The target, a peptidase A2 domain-containing protein from candidate division MSBL1, poses a problem of charge and fit. Its site consists of strands studded with acidic and small polar side chains, bordered by loops and a helix. A nanobody must make up for stripping water from these groups while fitting closely around them. All structures and outcomes here are computed predictions, and none comes from an assay.

Target sequence: MDYDKDYFSKKPAPFLEVEISDPKSIQTTSEDAILDSGSFISTIPPHIAEELPLTIRGNPIPIYGELKETVYVCLSFLEFSFYKRIALWKLPKGHAVIGRDILNELKVVLDGKNFNFEIIDC

Starting nanobody: QVQLQESGGGLVQPGGSLRLSCAASGSPISSYITGWYRQPPGKQREWVATIRRSGSTSYADSVKGRFAISRDNAKNTVYLQMNDLKPEDTAVYYCNANRGGDRSWGQGTQVTVSS

Predicted starting complex, target first:
Amino acid sequence: MDYDKDYFSKKPAPFLEVEISDPKSIQTTSEDAILDSGSFISTIPPHIAEELPLTIRGNPIPIYGELKETVYVCLSFLEFSFYKRIALWKLPKGHAVIGRDILNELKVVLDGKNFNFEIIDC
Amino acid sequence: QVQLQESGGGLVQPGGSLRLSCAASGSPISSYITGWYRQPPGKQREWVATIRRSGSTSYADSVKGRFAISRDNAKNTVYLQMNDLKPEDTAVYYCNANRGGDRSWGQGTQVTVSS
């Protein structure tokens, strides 16, 4: 899978298209997500909750000193599906984040020399 | 940077049809997640439909079965076929292209459904 070569003035980064849904609904939407082992939790931009009938679940969690609402979603990419409670977080670029809550269930190879990556195992 | 231009809006009677076009320039539209949004008078902009890089599609419940999004990579254009139009579909329609969370918007095209 190729990196996104246009991210932040051509600092290529590992992006993939993810499908997002409420677990009890067949309605899905898509977003680009960065693979980010520096994030303890996966996130989606809040506008996704306006596109889907997502249910806000549980107490808000602190991210960098700000409380963020969480939603329970099905997040799917390739042959994988993850049912996770994730945060609503508006990043300047408006992308989603695949954090360690998901990455720790995968084997991922980042090949920065060739600007590509692989997801080998679940 | 991709640039988007919508066209095909107009005045139509209830039950009628329109086809919106979103012409892209500067970059291949097939490299983006693309979609249609609409802003009804006095309301917030709402999602209508998405076409993924794979070509698979998703629709808001309010338009499911009446609207169809499609893409022609050779023409670098995304379409919204709108059938069985209702007064509630009256809005400015915007196309959007998303790559890496970077969103490009067109200027919009007006759709008015009235008798």
């Amino acid at each position: 899978m190729d990196y996104d070569k246009d991210y932040f003035s051509k600092k290529p980064a590992p992006f993939l298209e993810v499908e997002i849904s409420d677990p009890k609904s067949i309605q899905t939407t898509s977003e680009d997500a960065i693979l980010d082992s520096g994030s303890f939790i996966s996130t989606i931009p809040p506008h996704i909750a306006e596109e889907l009938p997502l249910t806000i679940r549980g107490n808000p969690i602190p991210i960098y000193g700000e409380l963020k609402e969480t939603v329970y979603v099905c997040l799917s990419f390739l042959e994988f599906s993850f049912y996770k409670r994730i945060a609503l977080w508006k990043l300047p670029k408006g992308h989603a984040v695949i954090g360690r809550d998901i990455l720790n269930e995968l084997k991922v190879v980042l090949d920065g020399k060739n600007f590509n990556f692989e997801i080998i195992d679940c | 940077q991709v640039q988007l231009q919508e066209s095909g809006g107009g005045l139509v009677q209830p039950g009628g049809s329109l086809r919106l076009s979103c012409a892209a320039s500067g970059s291949p539209i097939s490299s983006y997640i693309t979609g249609w949004y609409r802003q009804p008078p006095g309301k917030q902009r709402e999602w209508v439909a998405t076409i993924r890089r794979s070509g698979s599609t998703s629709y808001a419940d309010s338009v499911k079965g009446r609207f169809a999004i499609s893409r022609d990579n050779a023409k670098n254009t995304v379409y919204l076929q709108m059938n069985d139009l209702k007064p509630e579909d009256t809005a400015v329609y915007y196309c959007n292209a998303n790559r890496g969370g970077d969103r490009s918007w067109g200027q919009g095209t007006q759709v008015t459904v009235s008798s």

Numbering is sequential along each chain, not by an antibody scheme. Each step makes one replacement in the binder and is compared with the running best, initially the starting nanobody.

## Step 1: Position 50

Thr50 in CDR2 only grazes target Thr29. What does Thr50 to Gln do?

Result: The predicted effect is neutral, so Thr stays. The binder adopts a different pose, with Gln50 against target Leu78, so this says little about the original contact.

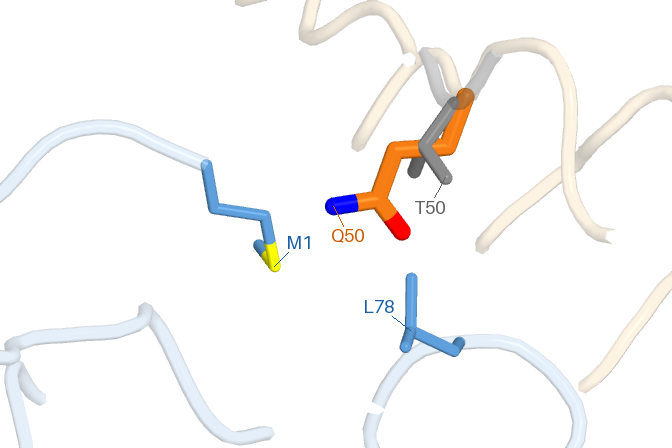
Thr50 to Gln near target Met1 and Leu78, with the old binder laid onto the new pose (old side chain gray, new orange, target residues blue). Each close-up shows one of several predicted models, with close polar atoms joined by dashes; the text counts only contacts that most of the models share.

## Step 2: Position 99

Arg99 in CDR3 forms a salt bridge with target Asp6. How does Arg99 to Ala fare?

Result: The predicted effect is strongly negative, and no reliable pose emerges. Losing a positive charge beside this acidic loop is the likely cause.

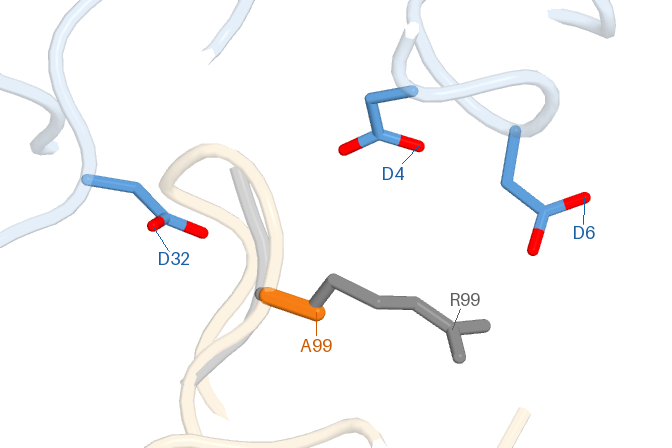
Arg99 to Ala, laid onto the earlier pose, with target Asp4, Asp6 and Asp32.

## Step 3: Position 58

Ser58 in CDR2 hydrogen-bonds to target Thr28, including its backbone. What follows from Ser58 to Gln?

Result: The predicted effect is negative, and the pose becomes uncertain. The amide may fail to reproduce serine's bonds, though the contacts cannot confirm this.

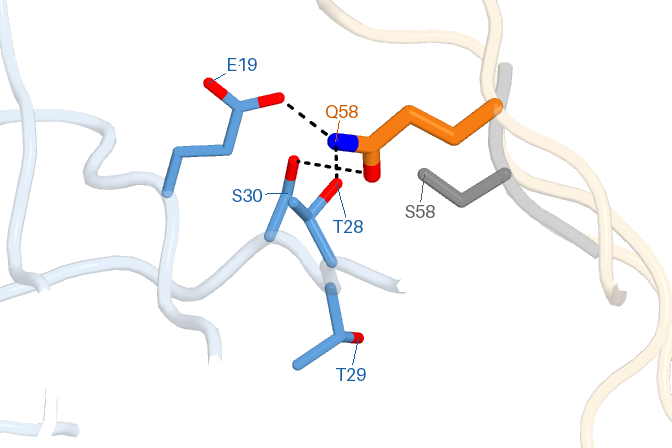
Ser58 to Gln, with target Glu19, Thr28, Thr29 and Ser30.

## Step 4: Position 102

Asp102 in CDR3 meets target Lys93 through packing, a salt bridge and a backbone hydrogen bond. What about Asp102 to Ser?

Result: Little changes in the prediction, and Asp stays. Ser102 makes just a hydrogen bond to Lys93, suggesting that the salt bridge adds little.

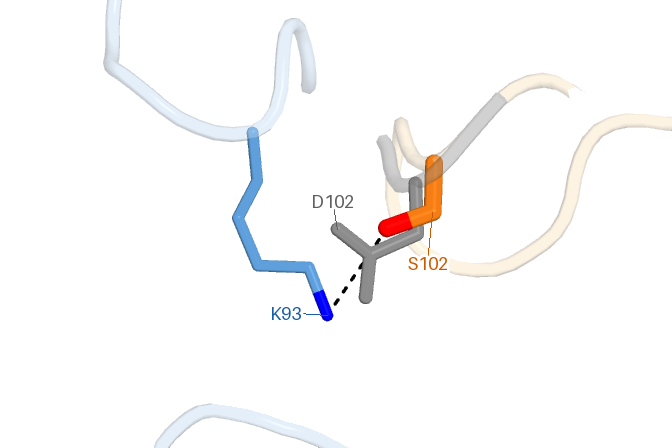
Asp102 to Ser, with target Lys93.

## Step 5: Position 101

Gly101 in CDR3 brushes target Glu31, Asp32, Lys93, Gly94 and His95. How does Gly101 to Asp compare?

Result: A large negative effect is predicted, with no dependable pose. The new carboxylate is probably repelled by Glu31 and Asp32.

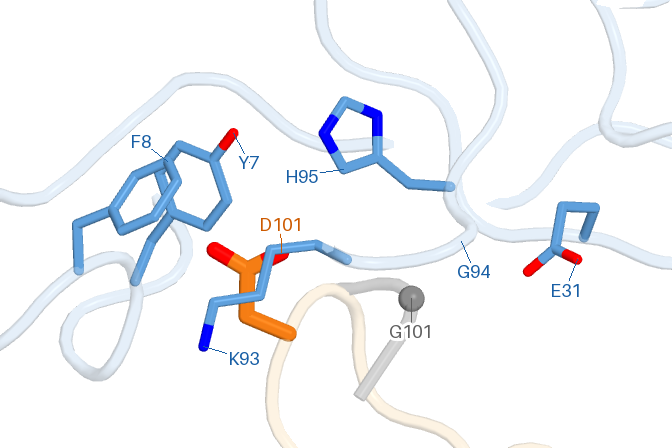
Gly101 to Asp, laid onto the earlier pose, with target Glu31, Lys93 and His95.

## Step 6: Position 53

Arg53 in CDR2 forms salt bridges with target Glu17 and Asp32. What does Arg53 to Asp do?

Result: The predicted effect is sharply negative, and the binder cannot be placed with confidence. Reversing the charge presumably turns attraction into repulsion.

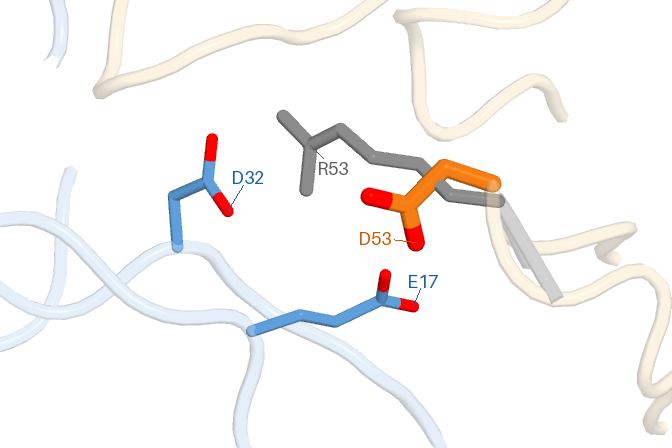
Arg53 to Asp, laid onto the earlier pose, with target Glu17 and Asp32.

## Step 7: Position 33

Ile33 in CDR1 packs against target Glu17, Ser30, Glu31 and Asp32. How does Ile33 to Trp fare?

Result: Its predicted effect is strongly negative, leaving no trustworthy pose. The indole is probably too bulky for this enclosed position.

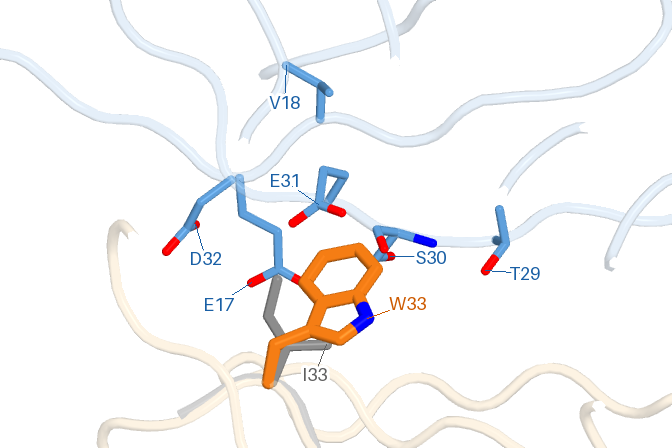
Ile33 to Trp, laid onto the earlier pose, with target Glu17 and Ser30 to Asp32.

## Step 8: Position 53

Arg53 pairs with target Glu17 and Asp32. What follows from Arg53 to Pro?

Result: The model gives a large negative effect and no settled pose. Proline cannot form salt bridges and may also distort the loop.

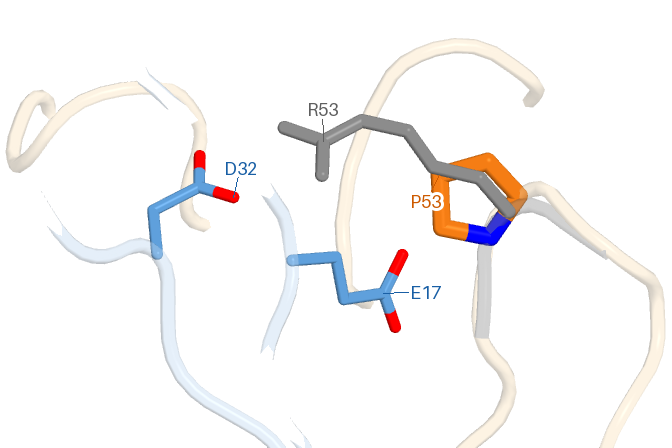
Arg53 to Pro, laid onto the earlier pose, with target Glu17 and Asp32.

## Step 9: Position 58

Ser58 holds target Thr28 by hydrogen bonds. What does Ser58 to Glu do?

Result: The predicted effect is neutral, and Ser stays. Glu58 keeps the bond to Thr28's backbone and packs against that residue, perhaps an even trade. The contacts do not explain why Glu is tolerated when the similarly sized Gln is not.

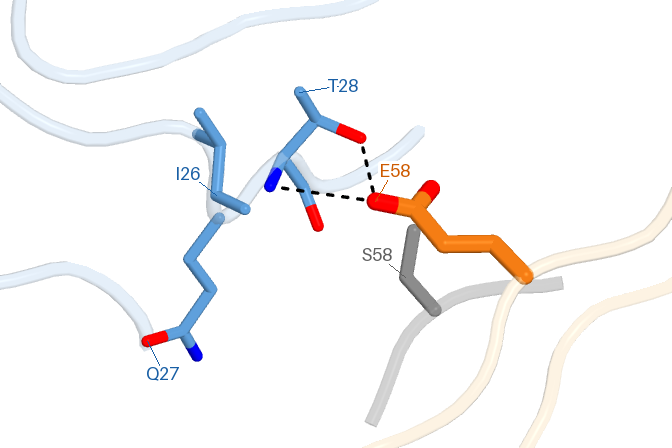
Ser58 to Glu, with target Ile26, Gln27 and Thr28.

## Step 10: Position 98

Asn98 in CDR3 hydrogen-bonds to target Glu31. How does Asn98 to Lys compare?

Result: The predicted effect is strongly positive, and Lys98 joins the running best. It forms a salt bridge with Glu31 and a hydrogen bond to the backbone of target Ser30, so added charge and reach probably explain the gain. Elsewhere, the backbone of binder Asp61 bonds to target Gln27, while binder Asp102 loses its contacts with target Lys93.

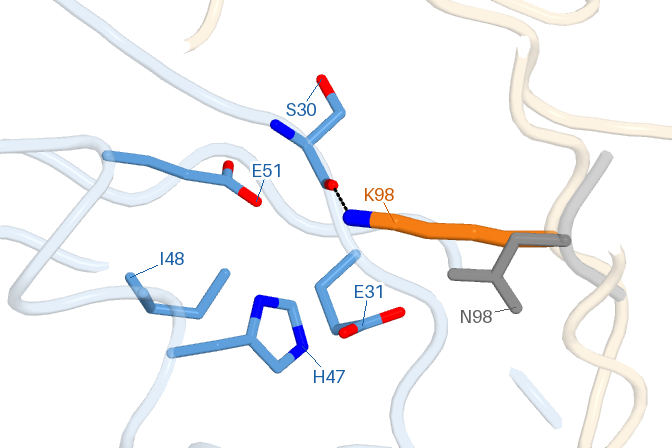
Asn98 to Lys, with target Ser30, Glu31, His47 and Glu51.

## Step 11: Position 50

Thr50 now lies in faint contact with target Ser30. What about Thr50 to Ile?

Result: A positive effect is predicted, and Ile50 is carried forward. It packs against Ser30, as binder Arg52 now does, plausibly filling a gap. This apparently outweighs lost contacts of binder Ile33 with target Asp32, Arg52 with target Glu19 (packing only), and Asp61 with target Gln27.

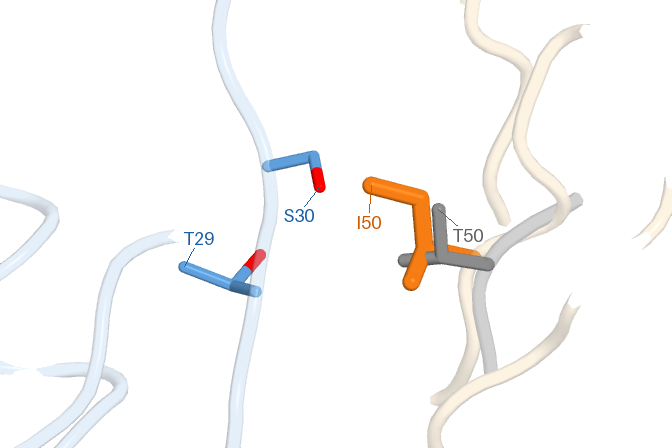
Thr50 to Ile, with target Thr29 and Ser30.

## Step 12: Position 50

Ile50 rests against target Ser30. What does Ile50 to Ala do?

Result: The predicted effect is negative. Ala50 makes no lasting contact, probably being too short. Binder Ile33 regains target Asp32, but binder Trp47 leaves target Gln27 and Ser58 loses a bond to target Thr28.

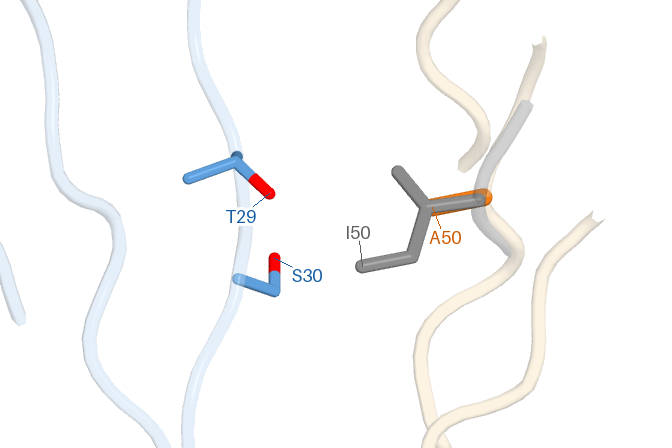
Ile50 to Ala, with target Thr29 and Ser30.

## Step 13: Position 53

Arg53 still bridges target Glu17 and Asp32. How does Arg53 to Gln fare?

Result: The effect is predicted to be strongly negative, without a reliable pose. Glutamine can donate hydrogen bonds, but these apparently cannot substitute for arginine's charge and length.

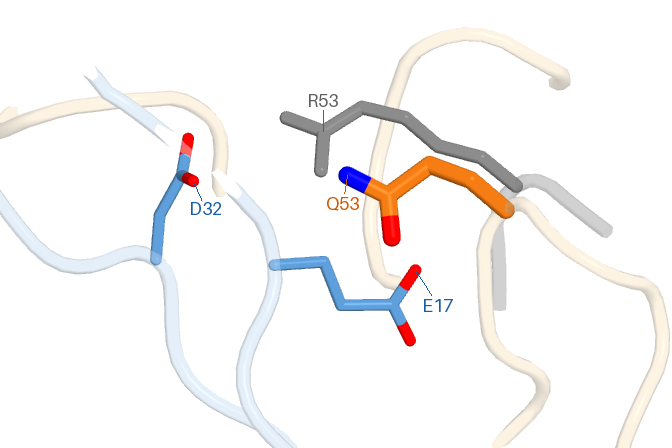
Arg53 to Gln, with target Glu17 and Asp32.

## Step 14: Position 103

Arg103 in CDR3 forms a salt bridge with target Glu31 and bonds to the backbone of target Gly94. What follows from Arg103 to Gly?

Result: Here the predicted effect is negative. Gly103 holds no steady contact, and neighbors seem to loosen: binder Tyr37 stops packing against target Glu51, and Lys98 loses its bond to target Ser30. A restored salt bridge from binder Asp102 to target Lys93 does not compensate.

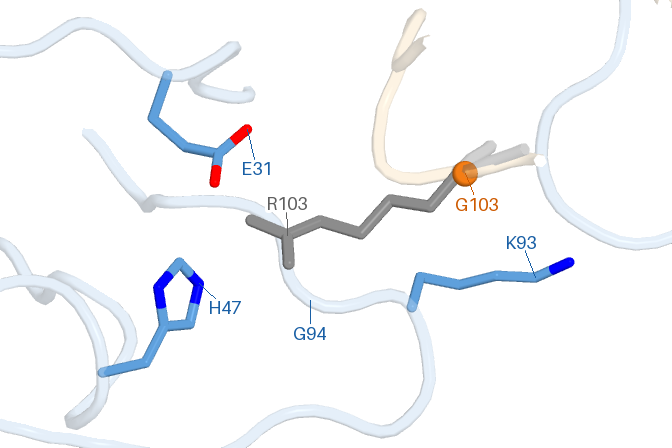
Arg103 to Gly, with target Glu31, His47, Lys93 and Gly94.

## Step 15: Position 101

Gly101 now skims target Asp4, Tyr7, Phe15, Lys93 and His95. What does Gly101 to Tyr do?

Result: The predicted effect is positive, and Tyr101 enters the running best. It packs against target Lys10, Phe15, Lys93 and His95, whose rings and lysine stems likely suit an uncharged aromatic group. Binder Arg99 switches its salt bridge from target Asp6 to Asp4.

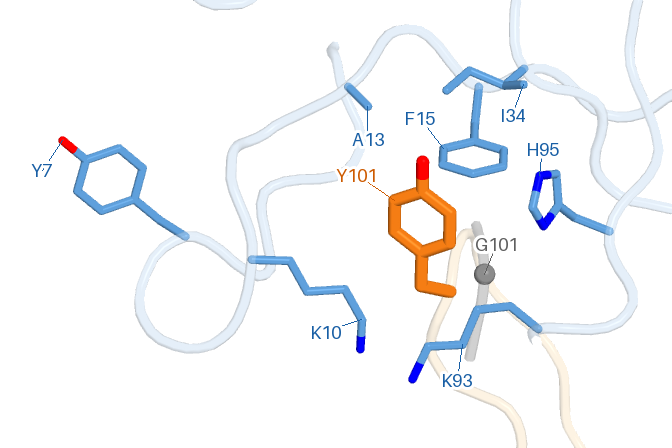
Gly101 to Tyr, with target Lys10, Phe15, Lys93 and His95.

## Step 16: Position 100

Gly100 in CDR3 hydrogen-bonds through its backbone to target Asp32. How does Gly100 to Tyr compare?

Result: The prediction shows a negative effect. Tyr100 keeps that bond and packs against target Asp4 and Phe15, and binder Asp61 regains target Gln27. However, binder Arg99 loses its salt bridge to Asp4 and Arg103 its packing against target His95, suggesting that the ring displaces more useful contacts.

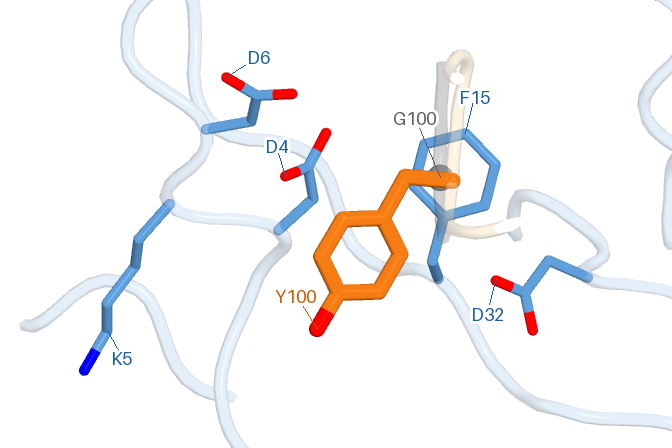
Gly100 to Tyr, with target Asp4, Phe15 and Asp32.

## Step 17: Position 53

Arg53 spans target Glu17 and Asp32 with salt bridges. What about Arg53 to His?

Result: A large negative effect is predicted, and the pose is unresolved. Histidine is shorter and mostly uncharged at neutral pH, so it probably cannot hold both acids.

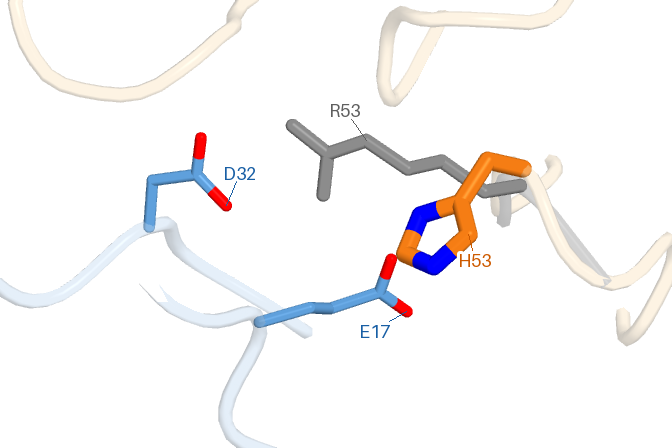
Arg53 to His, laid onto the earlier pose, with target Glu17 and Asp32.

## Step 18: Position 33

Ile33 now packs against target Glu17, Ser30 and Glu31. What does Ile33 to Val do?

Result: The predicted effect is negative. Val33 reaches only Glu17. Together with the Trp outcome, this suggests a space closely matched to isoleucine.

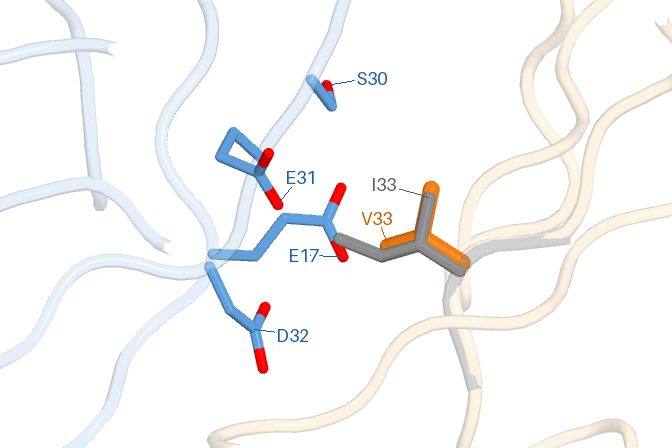
Ile33 to Val, with target Glu17, Ser30, Glu31 and Asp32.

## Step 19: Position 52

Arg52 in CDR2 forms a salt bridge with target Glu19, hydrogen-bonds to Thr28 and Ser30, and packs against Glu17 and Ser30. How does Arg52 to Gln fare?

Result: The predicted effect is strongly negative, with no convincing pose. A shorter, neutral amide probably cannot sustain this network.

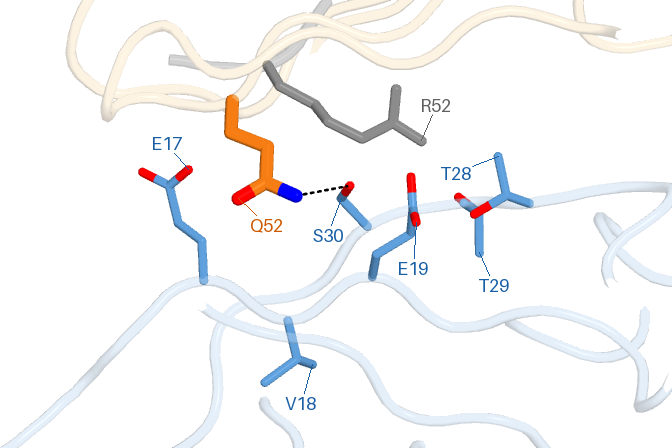
Arg52 to Gln, with target Glu17, Glu19, Thr28 and Ser30.

## What this target wants

The best design comes from step 15 and combines Asn98 to Lys, Thr50 to Ile and Gly101 to Tyr. Its predicted binding is far better than the starting nanobody's, with a confidently modelled interface.

Final nanobody: QVQLQESGGGLVQPGGSLRLSCAASGSPISSYITGWYRQPPGKQREWVAIIRRSGSTSYADSVKGRFAISRDNAKNTVYLQMNDLKPEDTAVYYCNAKRGYDRSWGQGTQVTVSS

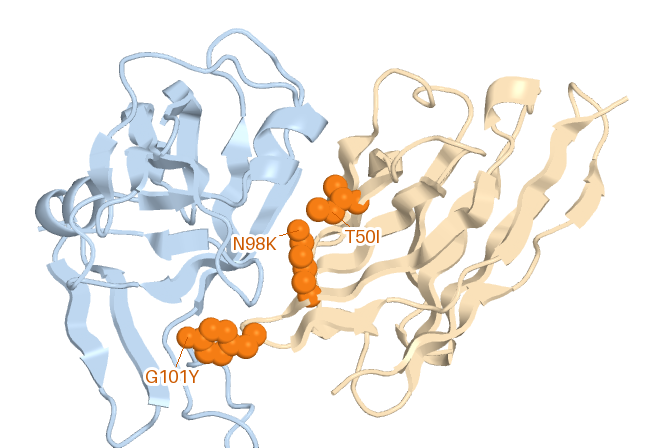
The whole final complex, target pale blue and binder pale orange, with side chains that differ from the start as orange spheres.

The predictions favor long, positively charged binder side chains facing the target's acids: Arg52 at Glu19, Arg53 at Glu17 and Asp32, Lys98 and Arg103 at Glu31, and Arg99 at Asp4 or Asp6. They also favor fitted packing, with isoleucine at binder positions 33 and 50 against the target strand around Ser30, and tyrosine at 101 among target Lys10, Phe15, Lys93 and His95.

Binder position 58 accepts Ser or Glu, both bonding to target Thr28's backbone, while position 102 accepts Asp or Ser. Framework Tyr37 and Trp47 contact target Glu51 but are untested.

The predictions argue against removing the interface arginines, placing an acid at 53 or 101, shrinking either isoleucine, using Gln at 58, or crowding in Trp at 33 or Tyr at 100.